# An antibody Fv against bacterial thioredoxin

The target is a bacterial thioredoxin: MSIRATETGFNPEYSEDAPSFEDVSDQKGITIIEFGAPWCGHCQAAEPAVKAVLEAKSFPHTKVYDGKGKPLGRAFKVKLWPTLILLQDGLEIDRIVRPIHEDEVEDLIAQASN

The starting Fv, numbered sequentially along each chain: VH: QVQLQESGPGLVKPSETLSLTCTVSGFSVKGAYWHWVRQAPGKGLEWLGVIRGSGRTKYNTPFTSRLTISVDTSKNQFSLKLSSVTAADTAVYYCAREDQHALDHWGQGTLVTVSS VL: EIVLTQSPDFQSVTPKEKVTITCRASQSVLFYLHWYQQKPDQSPKLLIKHASELESGIPSRFSGSGSGTDFTLTINSLEAEDAATYYCQQTLSRLDTFGQGTKLEIK

Every structure and binding effect here is a computed estimate, presumably a reasonable one, and none has been measured.

## The light-chain CDR-L1 and CDR-L3 loops

Light-chain T91S is predicted to be neither a gain nor a loss relative to the starting design, our template until a mutant beats it. This CDR-L3 residue hydrogen-bonds to target H101 through its backbone, which serine does too. We keep threonine.

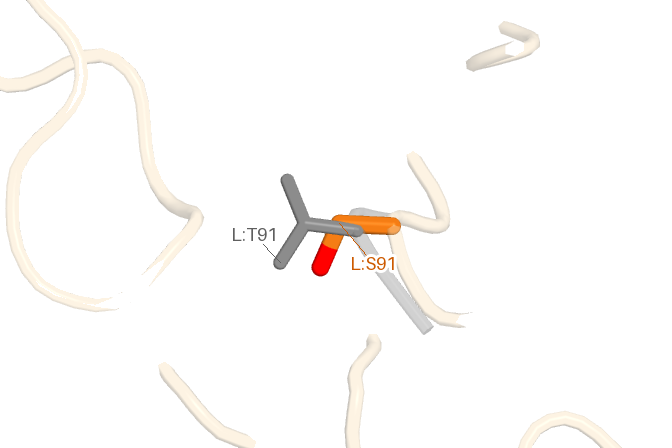
Light-chain T91S, with the old side chain gray and the new one orange; target residues, blue in the close-ups, are too distant to appear here. Here and below, any dashes link polar atoms that lie close in one sampled model; some don't hold up in repeat predictions, and the text doesn't count them.

Light-chain Y32D, set beside the template, comes out equivalent in modelled binding. The CDR-L1 tyrosine hydrogen-bonds to target H42 and lies against H42, A45 and I100, whereas aspartate reaches only I100. Light-chain E53 may compensate, as it gains a hydrogen bond to target H42 and a salt bridge to target R98. Tyrosine stays.

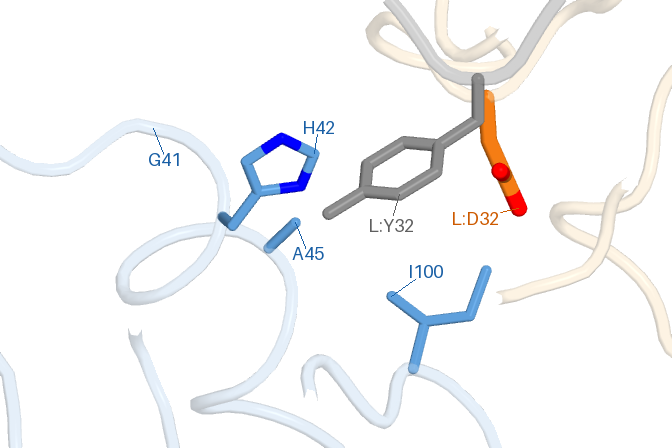
Light-chain Y32D with target G41, H42, A45 and I100.

The light-chain T91H mutant is expected to associate about as readily as the template. Histidine trades the backbone hydrogen bond to target H101 for packing against that residue, while heavy-chain H101 settles against target R98. The trade looks even, and the change is not kept.

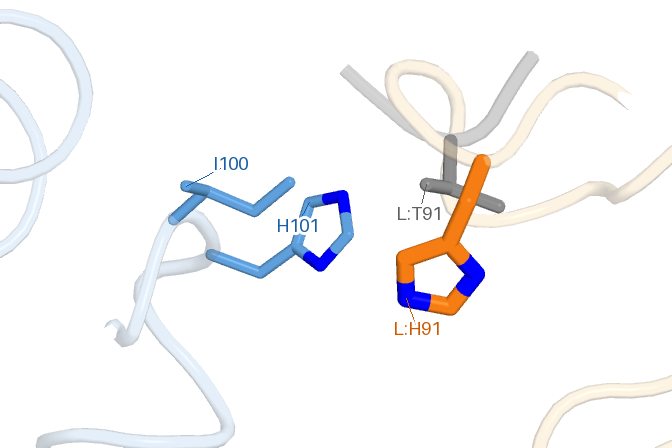
Light-chain T91H beside target I100 and H101.

Light-chain Y32N makes for a looser predicted binder than the template. Asparagine gives up the tyrosine's contacts with target H42 and A45 and only grazes I100, although heavy-chain H101 picks up target P99. The light-chain E53 contacts seen with aspartate do not appear, which may be why losing the ring costs something this time.

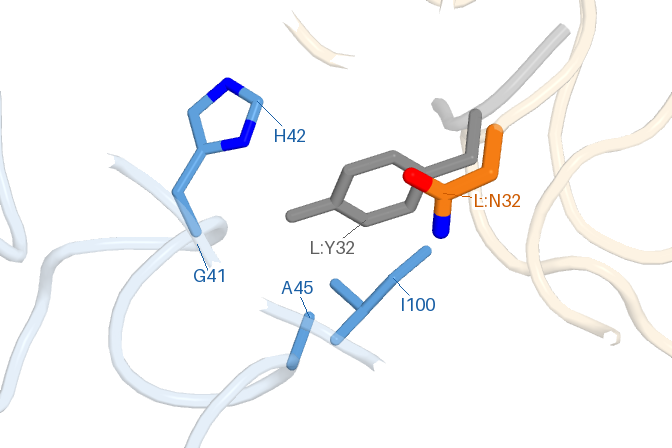
Light-chain Y32N with target G41, H42, A45 and I100.

## Heavy-chain CDR-H2 and its surroundings

Against the template, heavy-chain R52Y wins on predicted affinity and is carried forward. Arginine packs against target D107 and forms a salt bridge with it, a natural pairing on an acidic helix. Tyrosine gives up the charge but spreads across target D103, E104 and D107, and the backbone at heavy-chain G53 and S54 now hydrogen-bonds to D107. My reading is that the ring covers the helix face while letting the loop backbone reach the carboxylate.

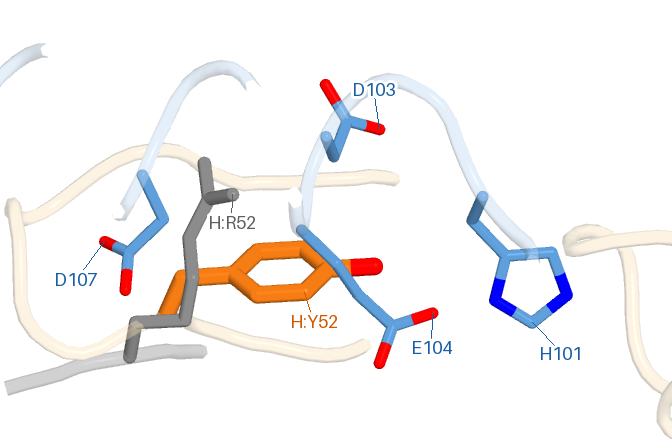
Heavy-chain R52Y against target H101, D103, E104 and D107.

For heavy-chain G53K, computed binding is up by a large margin. Lysine retains the glycine's backbone hydrogen bond to target D107 and adds a salt bridge to D94, on a target strand. Heavy-chain R56 also gains packing against D107 as heavy-chain S54 loses it. The long, positive side chain plausibly lets one loop hold strand and helix together. This mutant becomes the template.

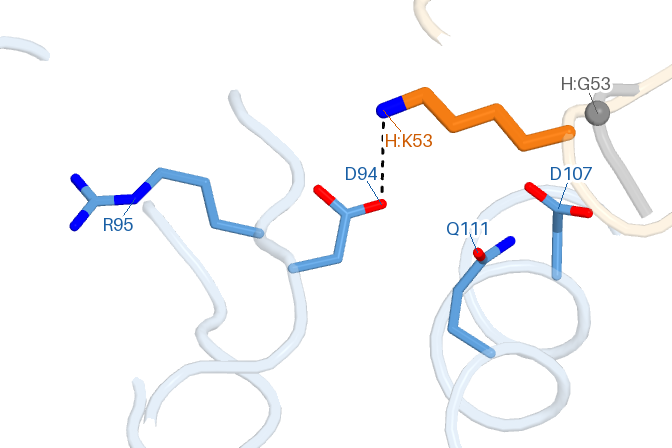
Heavy-chain G53K with target D94, R95, D107 and Q111.

In terms of predicted binding, heavy-chain Y52K is a long step backward from the template. Lysine makes a salt bridge to target D103 but leaves E104 and D107, and heavy-chain K53 and S54 lose their backbone bonds to D107. Heavy-chain R56 shifts its charge pairing from target D103 to E106 and D107, and heavy-chain Y33 bonds to D107. Ion pairs apparently cannot replace the ring and the loop arrangement that accompanies it.

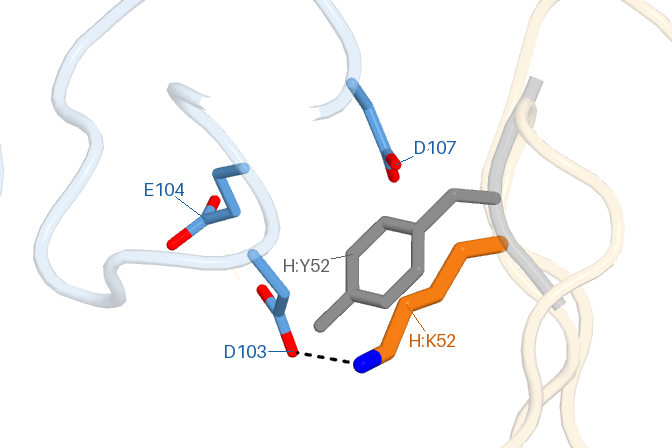
Heavy-chain Y52K facing target D103, E104 and D107.

Heavy-chain Y52H, compared with the template, is modelled as weaker. The smaller ring covers only target D107, and heavy-chain K53 and S54 lose their hydrogen bonds to that residue. New links from heavy-chain Y33 and R56 to target D107, and from heavy-chain Q100 to target R98, do not seem to make up the difference. Aromatic character alone appears insufficient, and tyrosine remains.

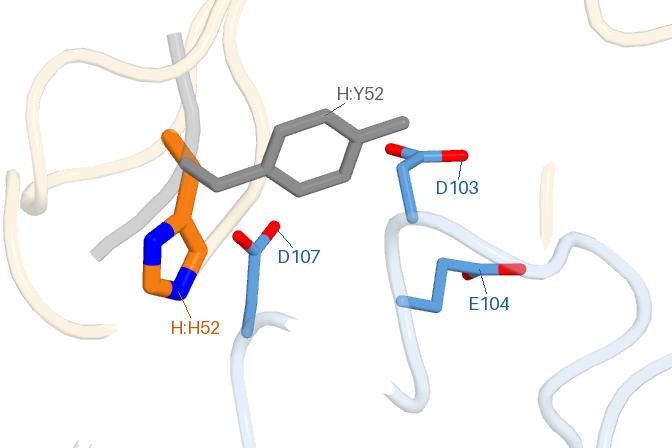
Heavy-chain Y52H facing target D103, E104 and D107.

The heavy-chain S54A mutant is predicted to engage the target about as readily as the template. Alanine loses the hydroxyl's hydrogen bond to target D107, keeps the backbone bond and rests against target A110. The hydroxyl looks dispensable, but a tie leaves the template unchanged.

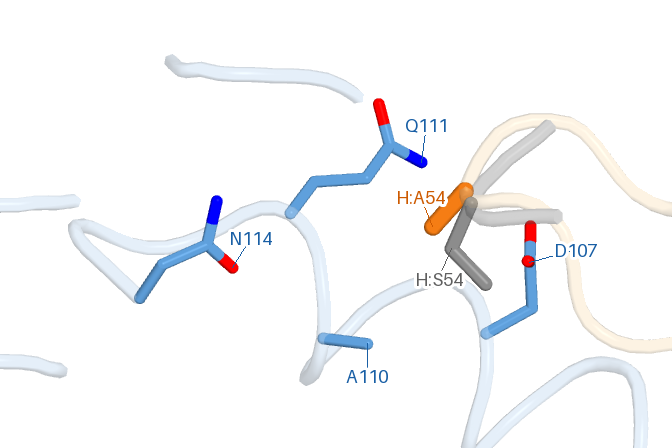
Heavy-chain S54A near target D107, A110, Q111 and N114.

Heavy-chain K30N is expected to leave the Fv neither tighter nor looser than the template. Neither residue holds a lasting contact with the target from this CDR-H1 position, which fits the result. Lysine is retained.

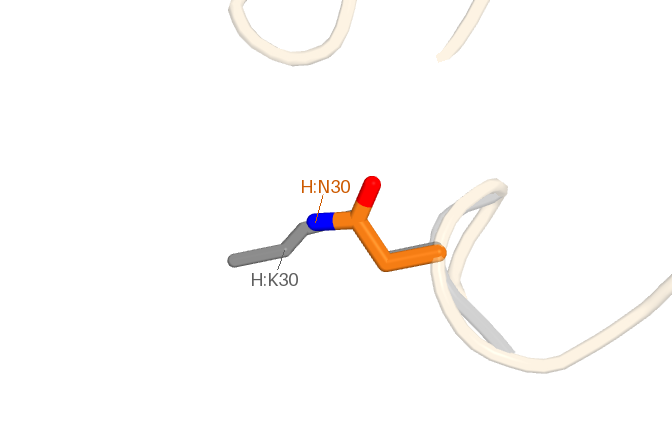
Heavy-chain K30N, with no target residue near enough to draw.

The mutant combining heavy-chain Y52N with light-chain L92Y loses to the template on computed affinity. Asparagine touches and hydrogen-bonds to target D107 but leaves D103 and E104. In CDR-L3, tyrosine loses the leucine's backbone bond to target H101 and merely brushes I100 and H101. Heavy-chain R56 also sheds contacts with the acidic helix, though heavy-chain Y33 gains a bond to target D107 and heavy-chain S54 to target Q111. Either change could be responsible, and neither is kept.

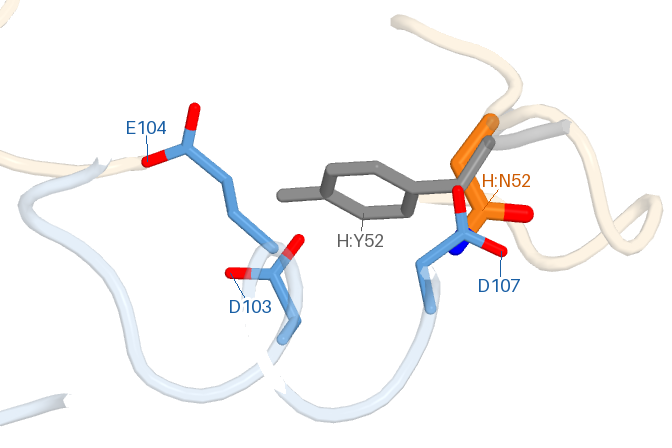
Heavy-chain Y52N with target D103, E104 and D107.

## Around target R98

For light-chain H50L, predicted binding is flat. Leucine in CDR-L2 preserves the histidine's packing against target H42 and extends to target R98, while heavy-chain H101 loses its hydrogen bond to target E104. These effects may cancel, and the template keeps histidine.

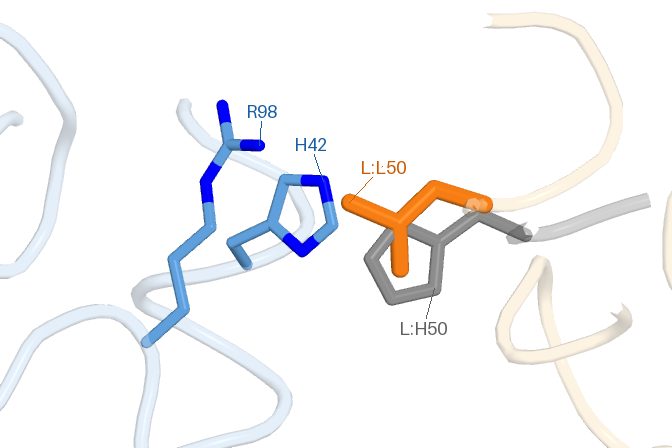
Light-chain H50L beside target H42 and R98.

Heavy-chain Q100D is an improvement over the template in modelled binding. Glutamine in CDR-H3 only skims target L80, V97 and R98, whereas aspartate forms a salt bridge with R98. Next door, heavy-chain H101 gains packing against that arginine and gives up its bond to target E104. Turning a glancing contact into a charge pair probably accounts for the gain, and the change joins the template.

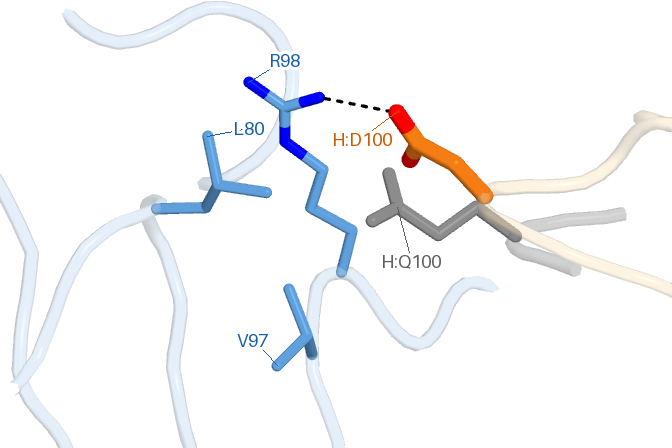
Heavy-chain Q100D with target L80, V97 and R98.

## The CDR-H2 turn and CDR-L3

Heavy-chain K53G together with heavy-chain S54K is predicted to be far weaker than the template. The lysine in effect moves along by one position, where it meets target Q111. The salt bridge to target D94 disappears, as do the hydrogen bonds from these positions to target D107, and heavy-chain Y52 comes off target D103 and E104. Other contacts form, including salt bridges from heavy-chain R56 to target D107 and from light-chain R94 to target D103. Since net charge is unchanged, placement seems to be what matters, though the two changes cannot be separated here. The template stands.

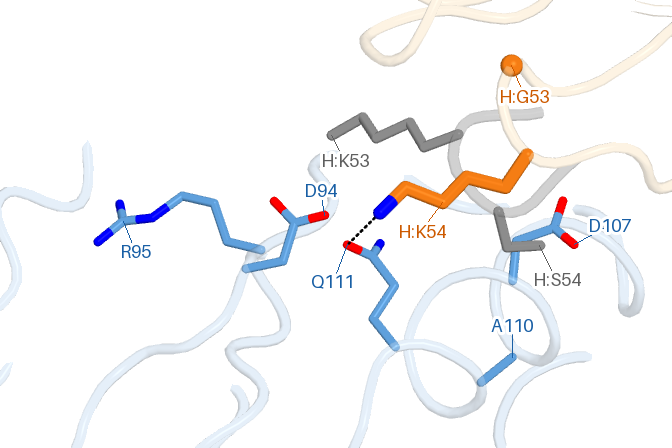
Heavy-chain K53G and S54K with target D94, R95, D107, A110 and Q111.

With heavy-chain S54A and light-chain L95P together, the Fv is expected to associate more readily than the template, and both changes are kept. Alanine loses the serine's side-chain bond to target D107, retains the backbone bond and nestles against target D107 and Q111. Around it, the heavy-chain G55 backbone bonds to target D107, heavy-chain K53 bonds to the backbone of target R95, and heavy-chain R56 packs against target D103.

Light-chain position 95 makes no stable target contact as leucine or proline, and its neighbour, light-chain R94, loses hydrogen bonding to target H101. Proline might stiffen CDR-L3, but the contacts do not show that. S54A alone is neutral on an earlier template and L95P is never tried alone, so the credit belongs to the pair.

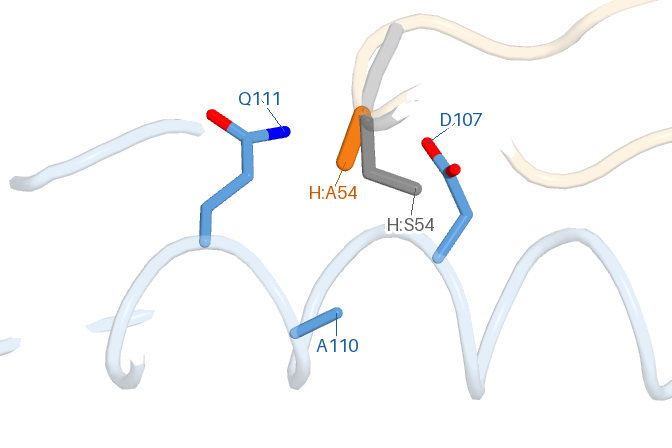
Heavy-chain S54A beside target D107, A110 and Q111.

## The interface as a whole

The best design of the series carries heavy-chain R52Y, G53K, S54A and Q100D with light-chain L95P. Its interface is modelled with confidence, and it is predicted to bind far better than the starting Fv.

Its sequence: VH: QVQLQESGPGLVKPSETLSLTCTVSGFSVKGAYWHWVRQAPGKGLEWLGVIYKAGRTKYNTPFTSRLTISVDTSKNQFSLKLSSVTAADTAVYYCAREDDHALDHWGQGTLVTVSS VL: EIVLTQSPDFQSVTPKEKVTITCRASQSVLFYLHWYQQKPDQSPKLLIKHASELESGIPSRFSGSGSGTDFTLTINSLEAEDAATYYCQQTLSRPDTFGQGTKLEIK

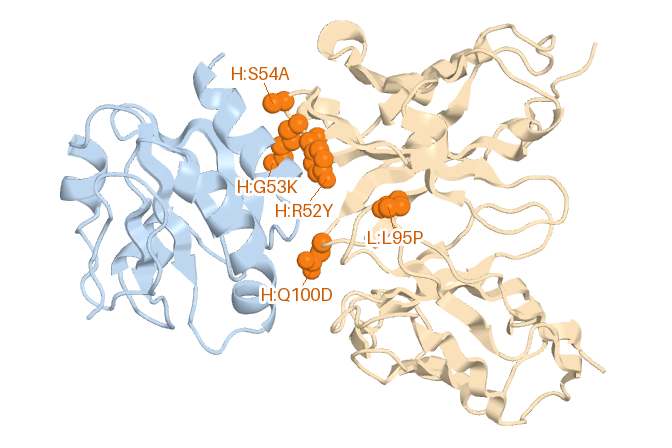
The whole final complex, with the target pale blue, the Fv pale orange and the side chains that differ from the start as orange spheres.

The predictions favor a CDR-H2 that fits closely over the target's acidic helix. That means tyrosine at heavy-chain 52 to cover target D103, E104 and D107, lysine at heavy-chain 53 to reach target D94, and a small residue at heavy-chain 54, with the loop backbone bonding to D107 and heavy-chain R56 pairing with target D103. In CDR-H3 they favor aspartate at heavy-chain 100 opposite target R98, with heavy-chain H101 lying against target R98 and I100.

The light chain covers the patch around target H42 with its aromatic F31 and Y32, and meets target H101 largely through the CDR-L3 backbone. Light-chain 50 and 91 tolerate the substitutions tried without benefiting, while proline at light-chain 95 is favored alongside heavy-chain A54.

The predictions argue against lysine or histidine at heavy-chain 52, against shifting the lysine from heavy-chain 53 to 54, and against asparagine at light-chain 32. Even on this acidic surface, they favor positive charge where it reaches a partner while leaving the ring packing and backbone hydrogen bonds intact.